The binder covers a largely helical face of an acyl carrier protein from Massilia. Leucine, isoleucine and alanine side chains form a nonpolar strip on this surface, bordered by serines and acidic residues.

Target sequence: MSIDTFIGHFAEALETGAGALTPQTVFKDLDNWDSLAALSVIAMIDEHYGASIGGADLEKARSLQDLHELVAQRRA

Starting binder, a 77-residue minibinder: SRYARLVRYLLRGGEEADVNEAARAKFYRRVRRFAPIISDLLSDSEKRELRDALREHFSRYGDVSGDALDEVLAAIA

Co-folded model of the target and the binder:
């Protein structure tokens, strides 16, 4: 599971360009982060990775790398 | 609509659910899992907008049964 691929899916879920996103991006600080973005990301993770995460998981993760590692744990 | 991705996600597999028992179980399990997350994250007014978007999708495309739509609407009421 590539972090570059994950960032691409994340960017698509937010309908934003991937070019500004890095593994160190604190996604909750993005200008377009809101409750609908959170739901879109949760749906994306289920669709692409078959992993079940919720709002508490997103609250706890800070960076895209943190989220990527959590998703890897949940699908494994 | 700003809800278009979420609407497609919620209704995915709903057409197959009418004619396949395993597909029906998978569809309803996913909807029931996701519904509390929606309730935690969306305001009452945002949930109304989402329900309206679901109804608009059904009216325009008709690609799920009324029963599948009703189950999704009930789950996020």
């Amino acid at each position: 599971m590539s972090i570059d691929t994950f960032i691409g899916h994340f960017a698509e879920a937010l309908e934003t360009g991937a070019g500004a996103l890095t593994p160190q991006t604190v996604f909750k600080d993005l200008d377009n982060w809101d409750s609908l973005a959170a739901l879109s990301v949760i749906a994306m993770i289920d669709e692409h990775y078959g992993a079940s995460i919720g709002g508490a998981d997103l609250e706890k993760a800070r960076s895209l790398q943190d989220l990527h590692e959590l998703v890897a744990q949940r699908r494994a | 609509s700003r809800y278009a991705r979420l609407v497609r996600y919620l209704l995915r597999g709903g057409e197959e659910a009418d004619v396949n028992e395993a597909a029906r179980a998978k569809f309803y399990r996913r909807v029931r899992r996701f519904a509390p997350i929606i309730s935690d994250l969306l305001s009452d007014s945002e949930k109304r907008e989402l329900r309206d978007a679901l109804r608009e999708h059904f009216s325009r495309y008709g690609d799920v049964s009324g029963d599948a739509l009703d189950e999704v609407l009930a789950a996020i009421a």

All structures and effects here are computed, and none has been confirmed by experiment. Each trial mutates the incumbent, the best binder so far, and a mutation is carried forward only if it raises predicted affinity.

## Trial 1: Y9→D

Y9, in the binder's first helix, lies against target A43, D46 and E47 and hydrogen-bonds to D46. With aspartate, predicted affinity is lower. D9 trades these contacts for a hydrogen bond to target S40, and binder F34 loses target L39. A short, negative side chain probably makes a poor substitute for a ring beside acidic residues.

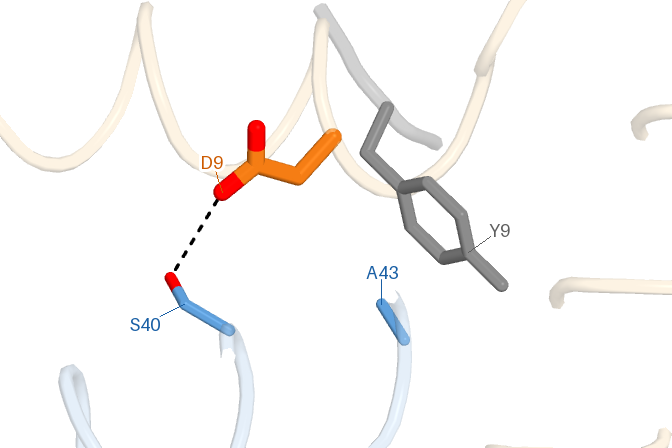
Y9→D near target S40 and A43, with the old binder laid onto the new pose, the old side chain gray, the new one orange and target residues blue. Dashes in these pictures mark polar contacts in a single prediction; the description keeps to bonds found in a majority of the models.

## Trial 2: F34→T

F34, in the binder's third helix, rests on target L39, I42 and A43. Predicted affinity is much lower with threonine. T34 makes no lasting contact, apparently being too small to cover the nonpolar strip.

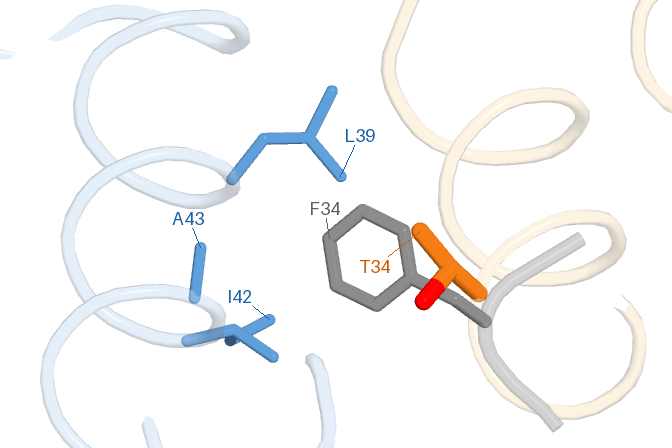
F34→T beside target L39, I42 and A43.

## Trial 3: I38→K

One turn farther along, binder I38 sits against target L39. Lysine gives far lower predicted affinity. K38 only grazes the leucine, suggesting that a flexible, charged chain cannot reproduce the fit of a branched hydrocarbon.

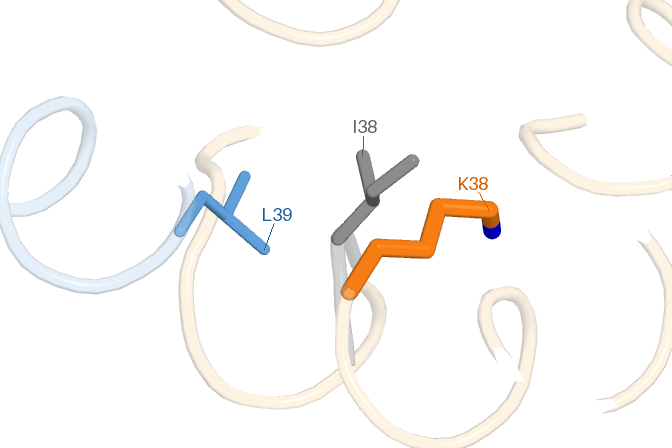
I38→K beside target L39.

## Trial 4: F34→Y

This mutation adds a hydroxyl to the binder ring that spans target L39, I42 and A43. Predicted affinity is sharply lower. Y34 retains only A43, and binder Y9 loses target D46. The hydroxyl may be hard to accommodate among nonpolar groups, displacing the ring.

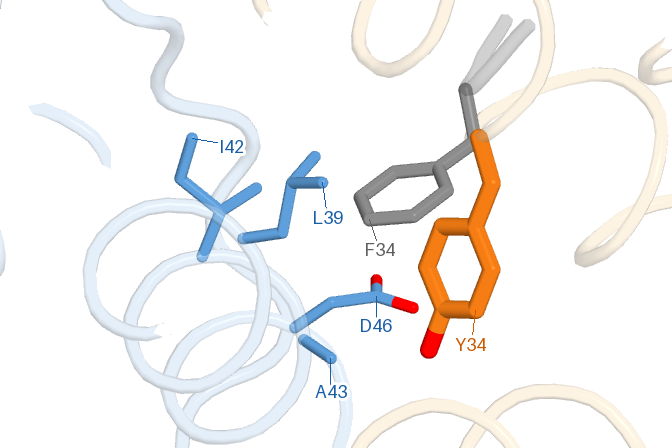
F34→Y with target L39, I42, A43 and D46.

## Trial 5: Y9→H

Histidine replaces the binder tyrosine that contacts target A43, D46 and E47. The result is much lower predicted affinity. H9 leans on target A13 instead. Like aspartate, it seems to lack the reach to cover A43 and bond to D46, though the contacts do not explain why it fares worse.

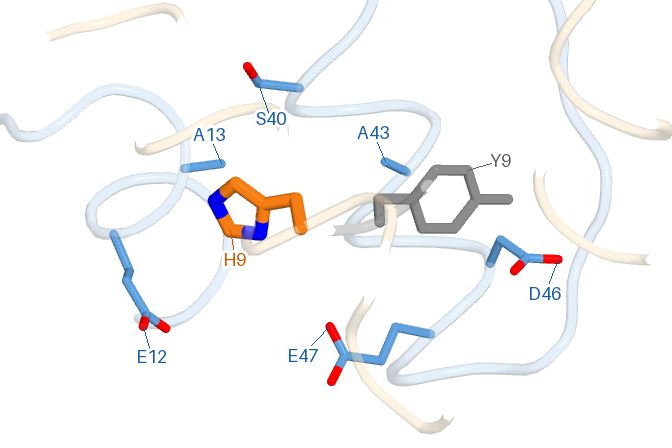
Y9→H among target E12, A13, S40, A43, D46 and E47.

## Trial 6: L42→F

L42, in the loop after the binder's third helix, touches target S35 and L39. With phenylalanine, predicted affinity is higher, and this design becomes the incumbent. F42 keeps both partners and adds target L36. Binder E46 gains a hydrogen bond to target S35, while binder L41 loses its backbone bond to that serine. The broader ring probably buries more nonpolar surface.

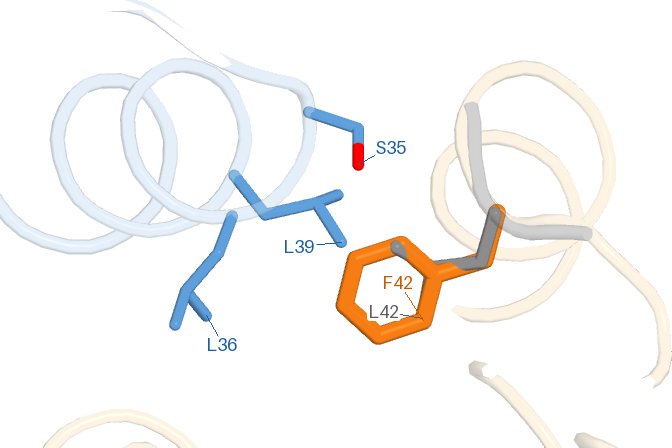
L42→F beside target S35, L36 and L39.

## Trial 7: F42→G

Glycine removes the binder ring that now covers target S35, L36 and L39. Predicted affinity is far lower. G42 has no persistent contact. The order of glycine, leucine and phenylalanine suggests that this position rewards nonpolar bulk.

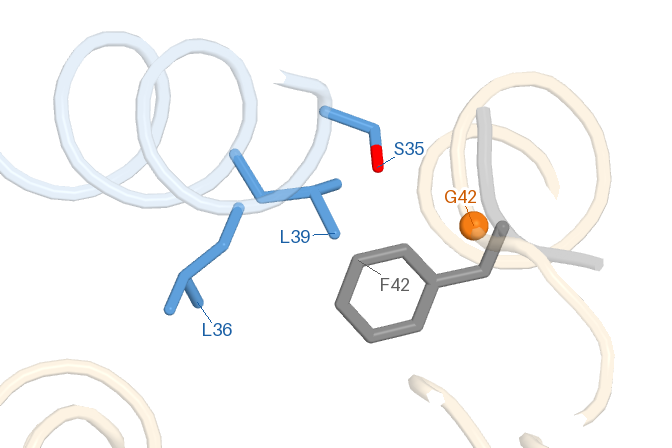
F42→G beside target S35, L36 and L39.

## Trial 8: L41→N

L41, at the end of the binder's third helix, leans on target L39. Asparagine leaves predicted affinity lower. N41 still meets L39, but binder I38 no longer does. A polar amide here likely loosens the hydrophobic cluster around the target leucine.

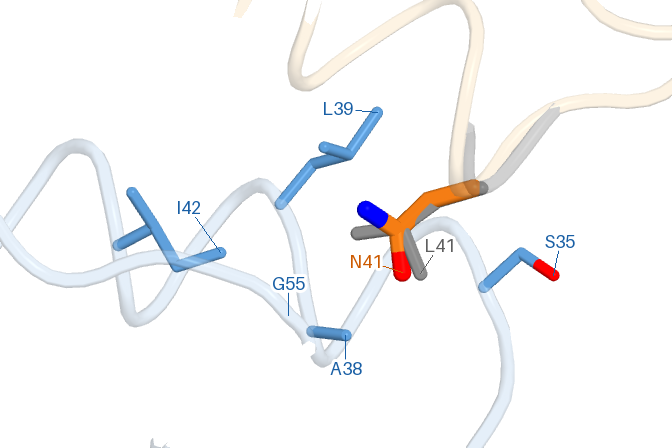
L41→N with target S35, A38, L39, I42 and G55.

## Trial 9: R12→P

R12, in the loop after the binder's first helix, forms a salt bridge with target E47. Proline brings much lower predicted affinity. P12 has no stable partner, and binder Y9 loses target D46. The charge pair may help hold that tyrosine in position.

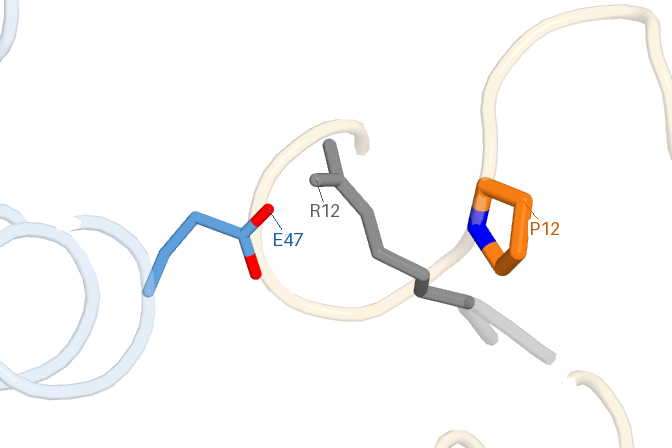
R12→P near target E47.

## Trial 10: R2→M

Near the binder's N-terminus, R2 pairs with target D34 and lies along target L36. Predicted affinity is far lower with methionine. The variant has no reliable placement on the target, so its contacts cannot be read. Loss of the salt bridge is a plausible but uncertain cause.

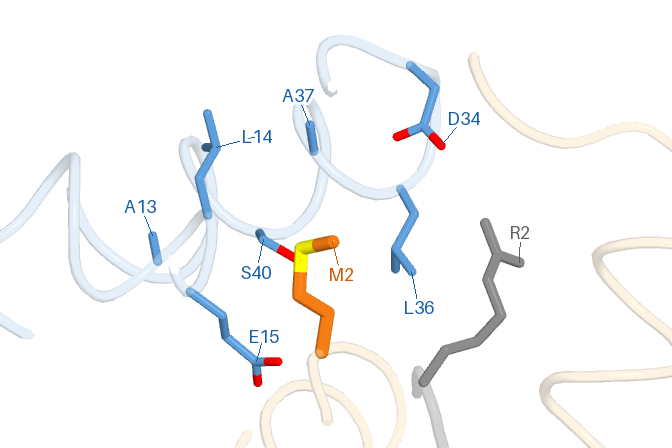
R2→M, laid onto the earlier design's pose, with target A13, L14, E15, D34, L36, A37 and S40.

## Trial 11: I37→S

I37, in the binder's third helix, rests against target I42. Serine gives higher predicted affinity and joins F42 in the incumbent. S37 only brushes target L39, I42, I53 and G54, while binder L41 gains target A38. A smaller side chain may let the helix settle more comfortably, but the contacts do not establish this.

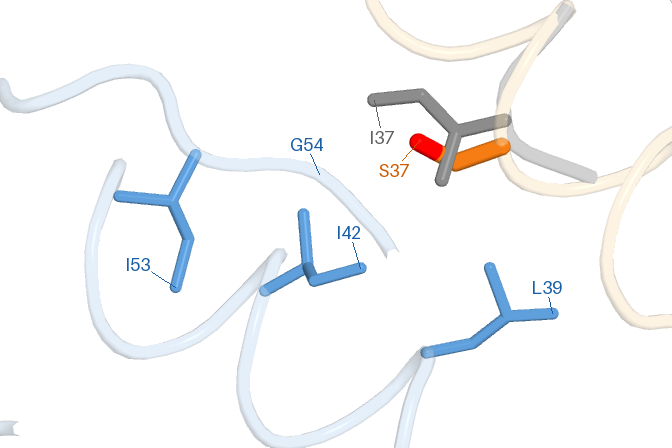
I37→S with target L39, I42, I53 and G54.

## Trial 12: I38→A

Alanine shortens the binder isoleucine that lies against target L39. Predicted affinity is substantially lower. Binder A38 scarcely reaches the leucine. Taken with lysine, this suggests that the position needs both hydrophobic character and enough volume.

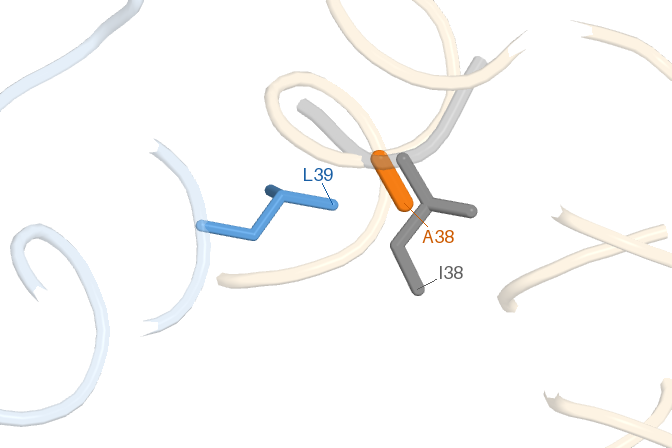
I38→A beside target L39.

## Trial 13: D40→E

D40, in the binder's third helix, makes only glancing contact with target G55. With glutamate, predicted affinity is far lower. E40 skims target G55 and A56, while binder Y9 loses target D46 and binder F34 loses target L39. The charge is unchanged, so the extra length may shift the fit, although such light local contact hardly explains the size of the loss.

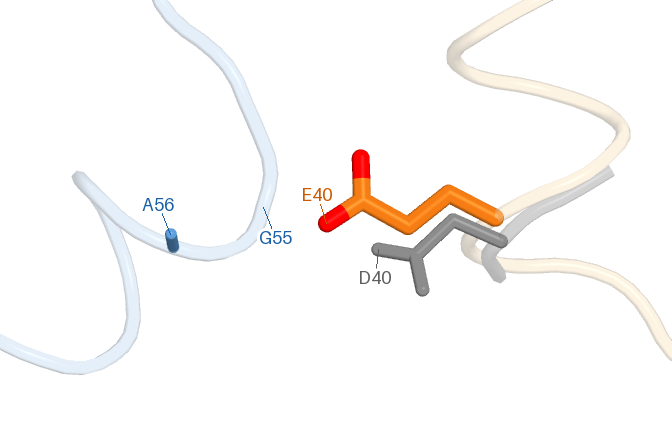
D40→E near target G55 and A56.

## Trial 14: L11→R

L11, in the binder's first helix, has no regular contact with the target. Much lower predicted affinity follows its replacement by arginine. R11 also stays clear, yet binder R2, R5 and Y9 all lose interactions. The effect looks indirect, perhaps because the leucine supports the binder's own fold.

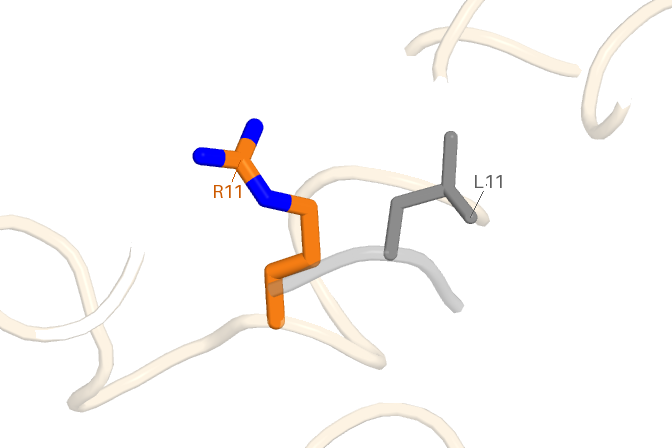
L11→R, with the old binder laid onto the new pose and no target residue close enough to draw.

## Trial 15: R12→G

Glycine replaces the binder arginine paired with target E47. Predicted affinity is sharply lower. G12 scarcely touches E47, and binder Y9 again loses target D46. Since rigid proline and flexible glycine have similar effects, the missing arginine side chain is the likelier cause than backbone stiffness.

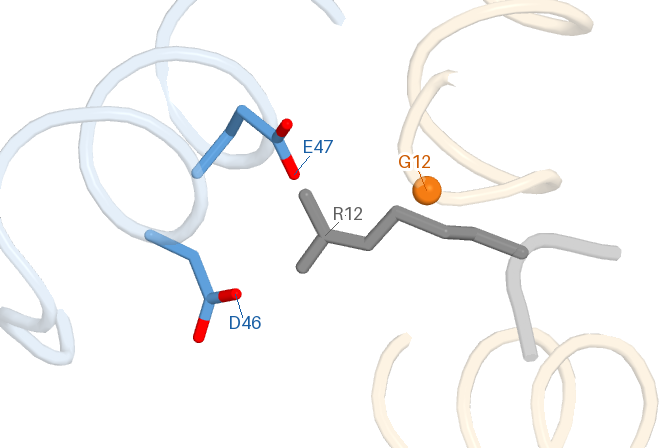
R12→G near target D46 and E47.

## Trial 16: E46→Q

E46, in the binder's fourth helix, hydrogen-bonds to target S35. The neutral amide gives far lower predicted affinity, and the complex cannot be modelled with confidence. A carboxylate may accept the serine's hydrogen bond better, but without a dependable structure this remains conjecture.

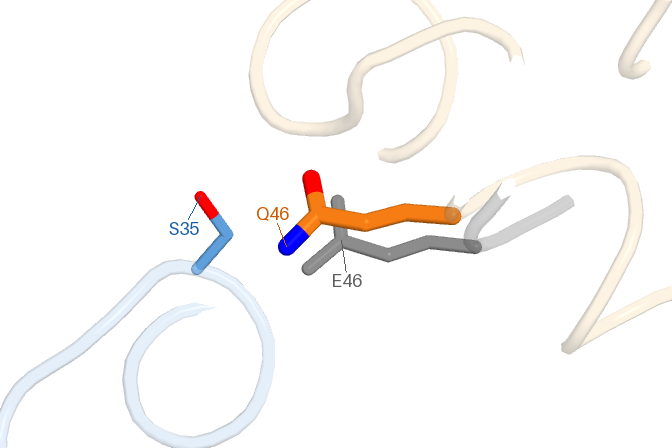
E46→Q near target S35.

## Trial 17: F34→L

Leucine substitutes an aliphatic group for the binder ring on target L39, I42 and A43. Predicted affinity is much lower. L34 holds only A43, and binder Y9 loses target D46. Together with threonine and tyrosine, this points to a need for phenylalanine's particular shape as well as its hydrophobicity.

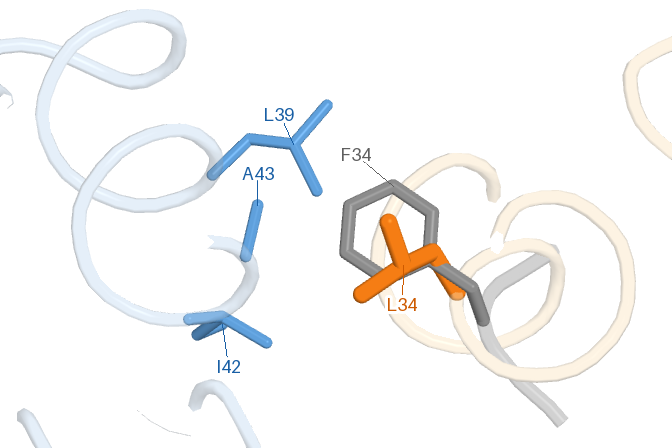
F34→L beside target L39, I42 and A43.

## What the target asks of a binder

The best design carries L42→F + I37→S. Its predicted affinity is much higher than that of the starting binder, and its interface is modelled with confidence.

Final sequence: SRYARLVRYLLRGGEEADVNEAARAKFYRRVRRFAPSISDLFSDSEKRELRDALREHFSRYGDVSGDALDEVLAAIA

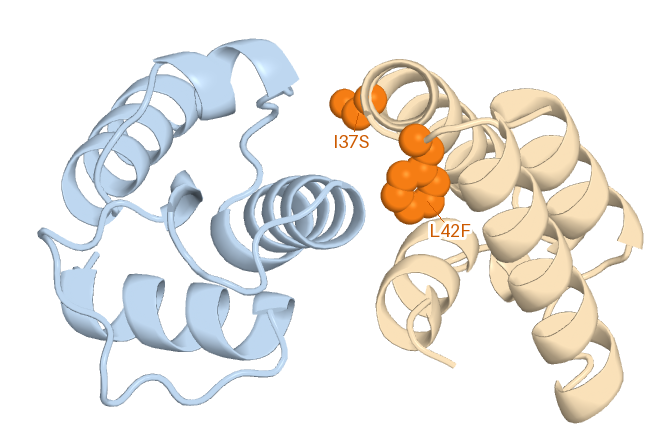
The final complex, with the target pale blue, the binder pale orange and the side chains that differ from the start as orange spheres.

The predictions favor close nonpolar coverage of target L39 and its neighbors. The binder supplies this through phenylalanine at 34, isoleucine at 38, leucine at 41 and a broad ring at 42 that extends to target L36. Binder Y3 and L6 also contact this strip but are untested. At binder position 37, the small serine is preferred to isoleucine.

Around the rim, the predictions favor matched polar partners: binder R2 with target D34, binder R12 with target E47, binder Y9 with target D46, and binder E46 with target S35. The explanations for R2 and E46 are the least certain. The untested binder R5 adds a salt bridge to target E12.

The changes to avoid, on this computed evidence, are shrinking the binder's nonpolar side chains at 34, 38 and 42, adding polarity at 34, 38 or 41, shortening Y9, and removing the tested rim charges. Binder L11 and D40 are also best retained, even though they have little or no contact with the target.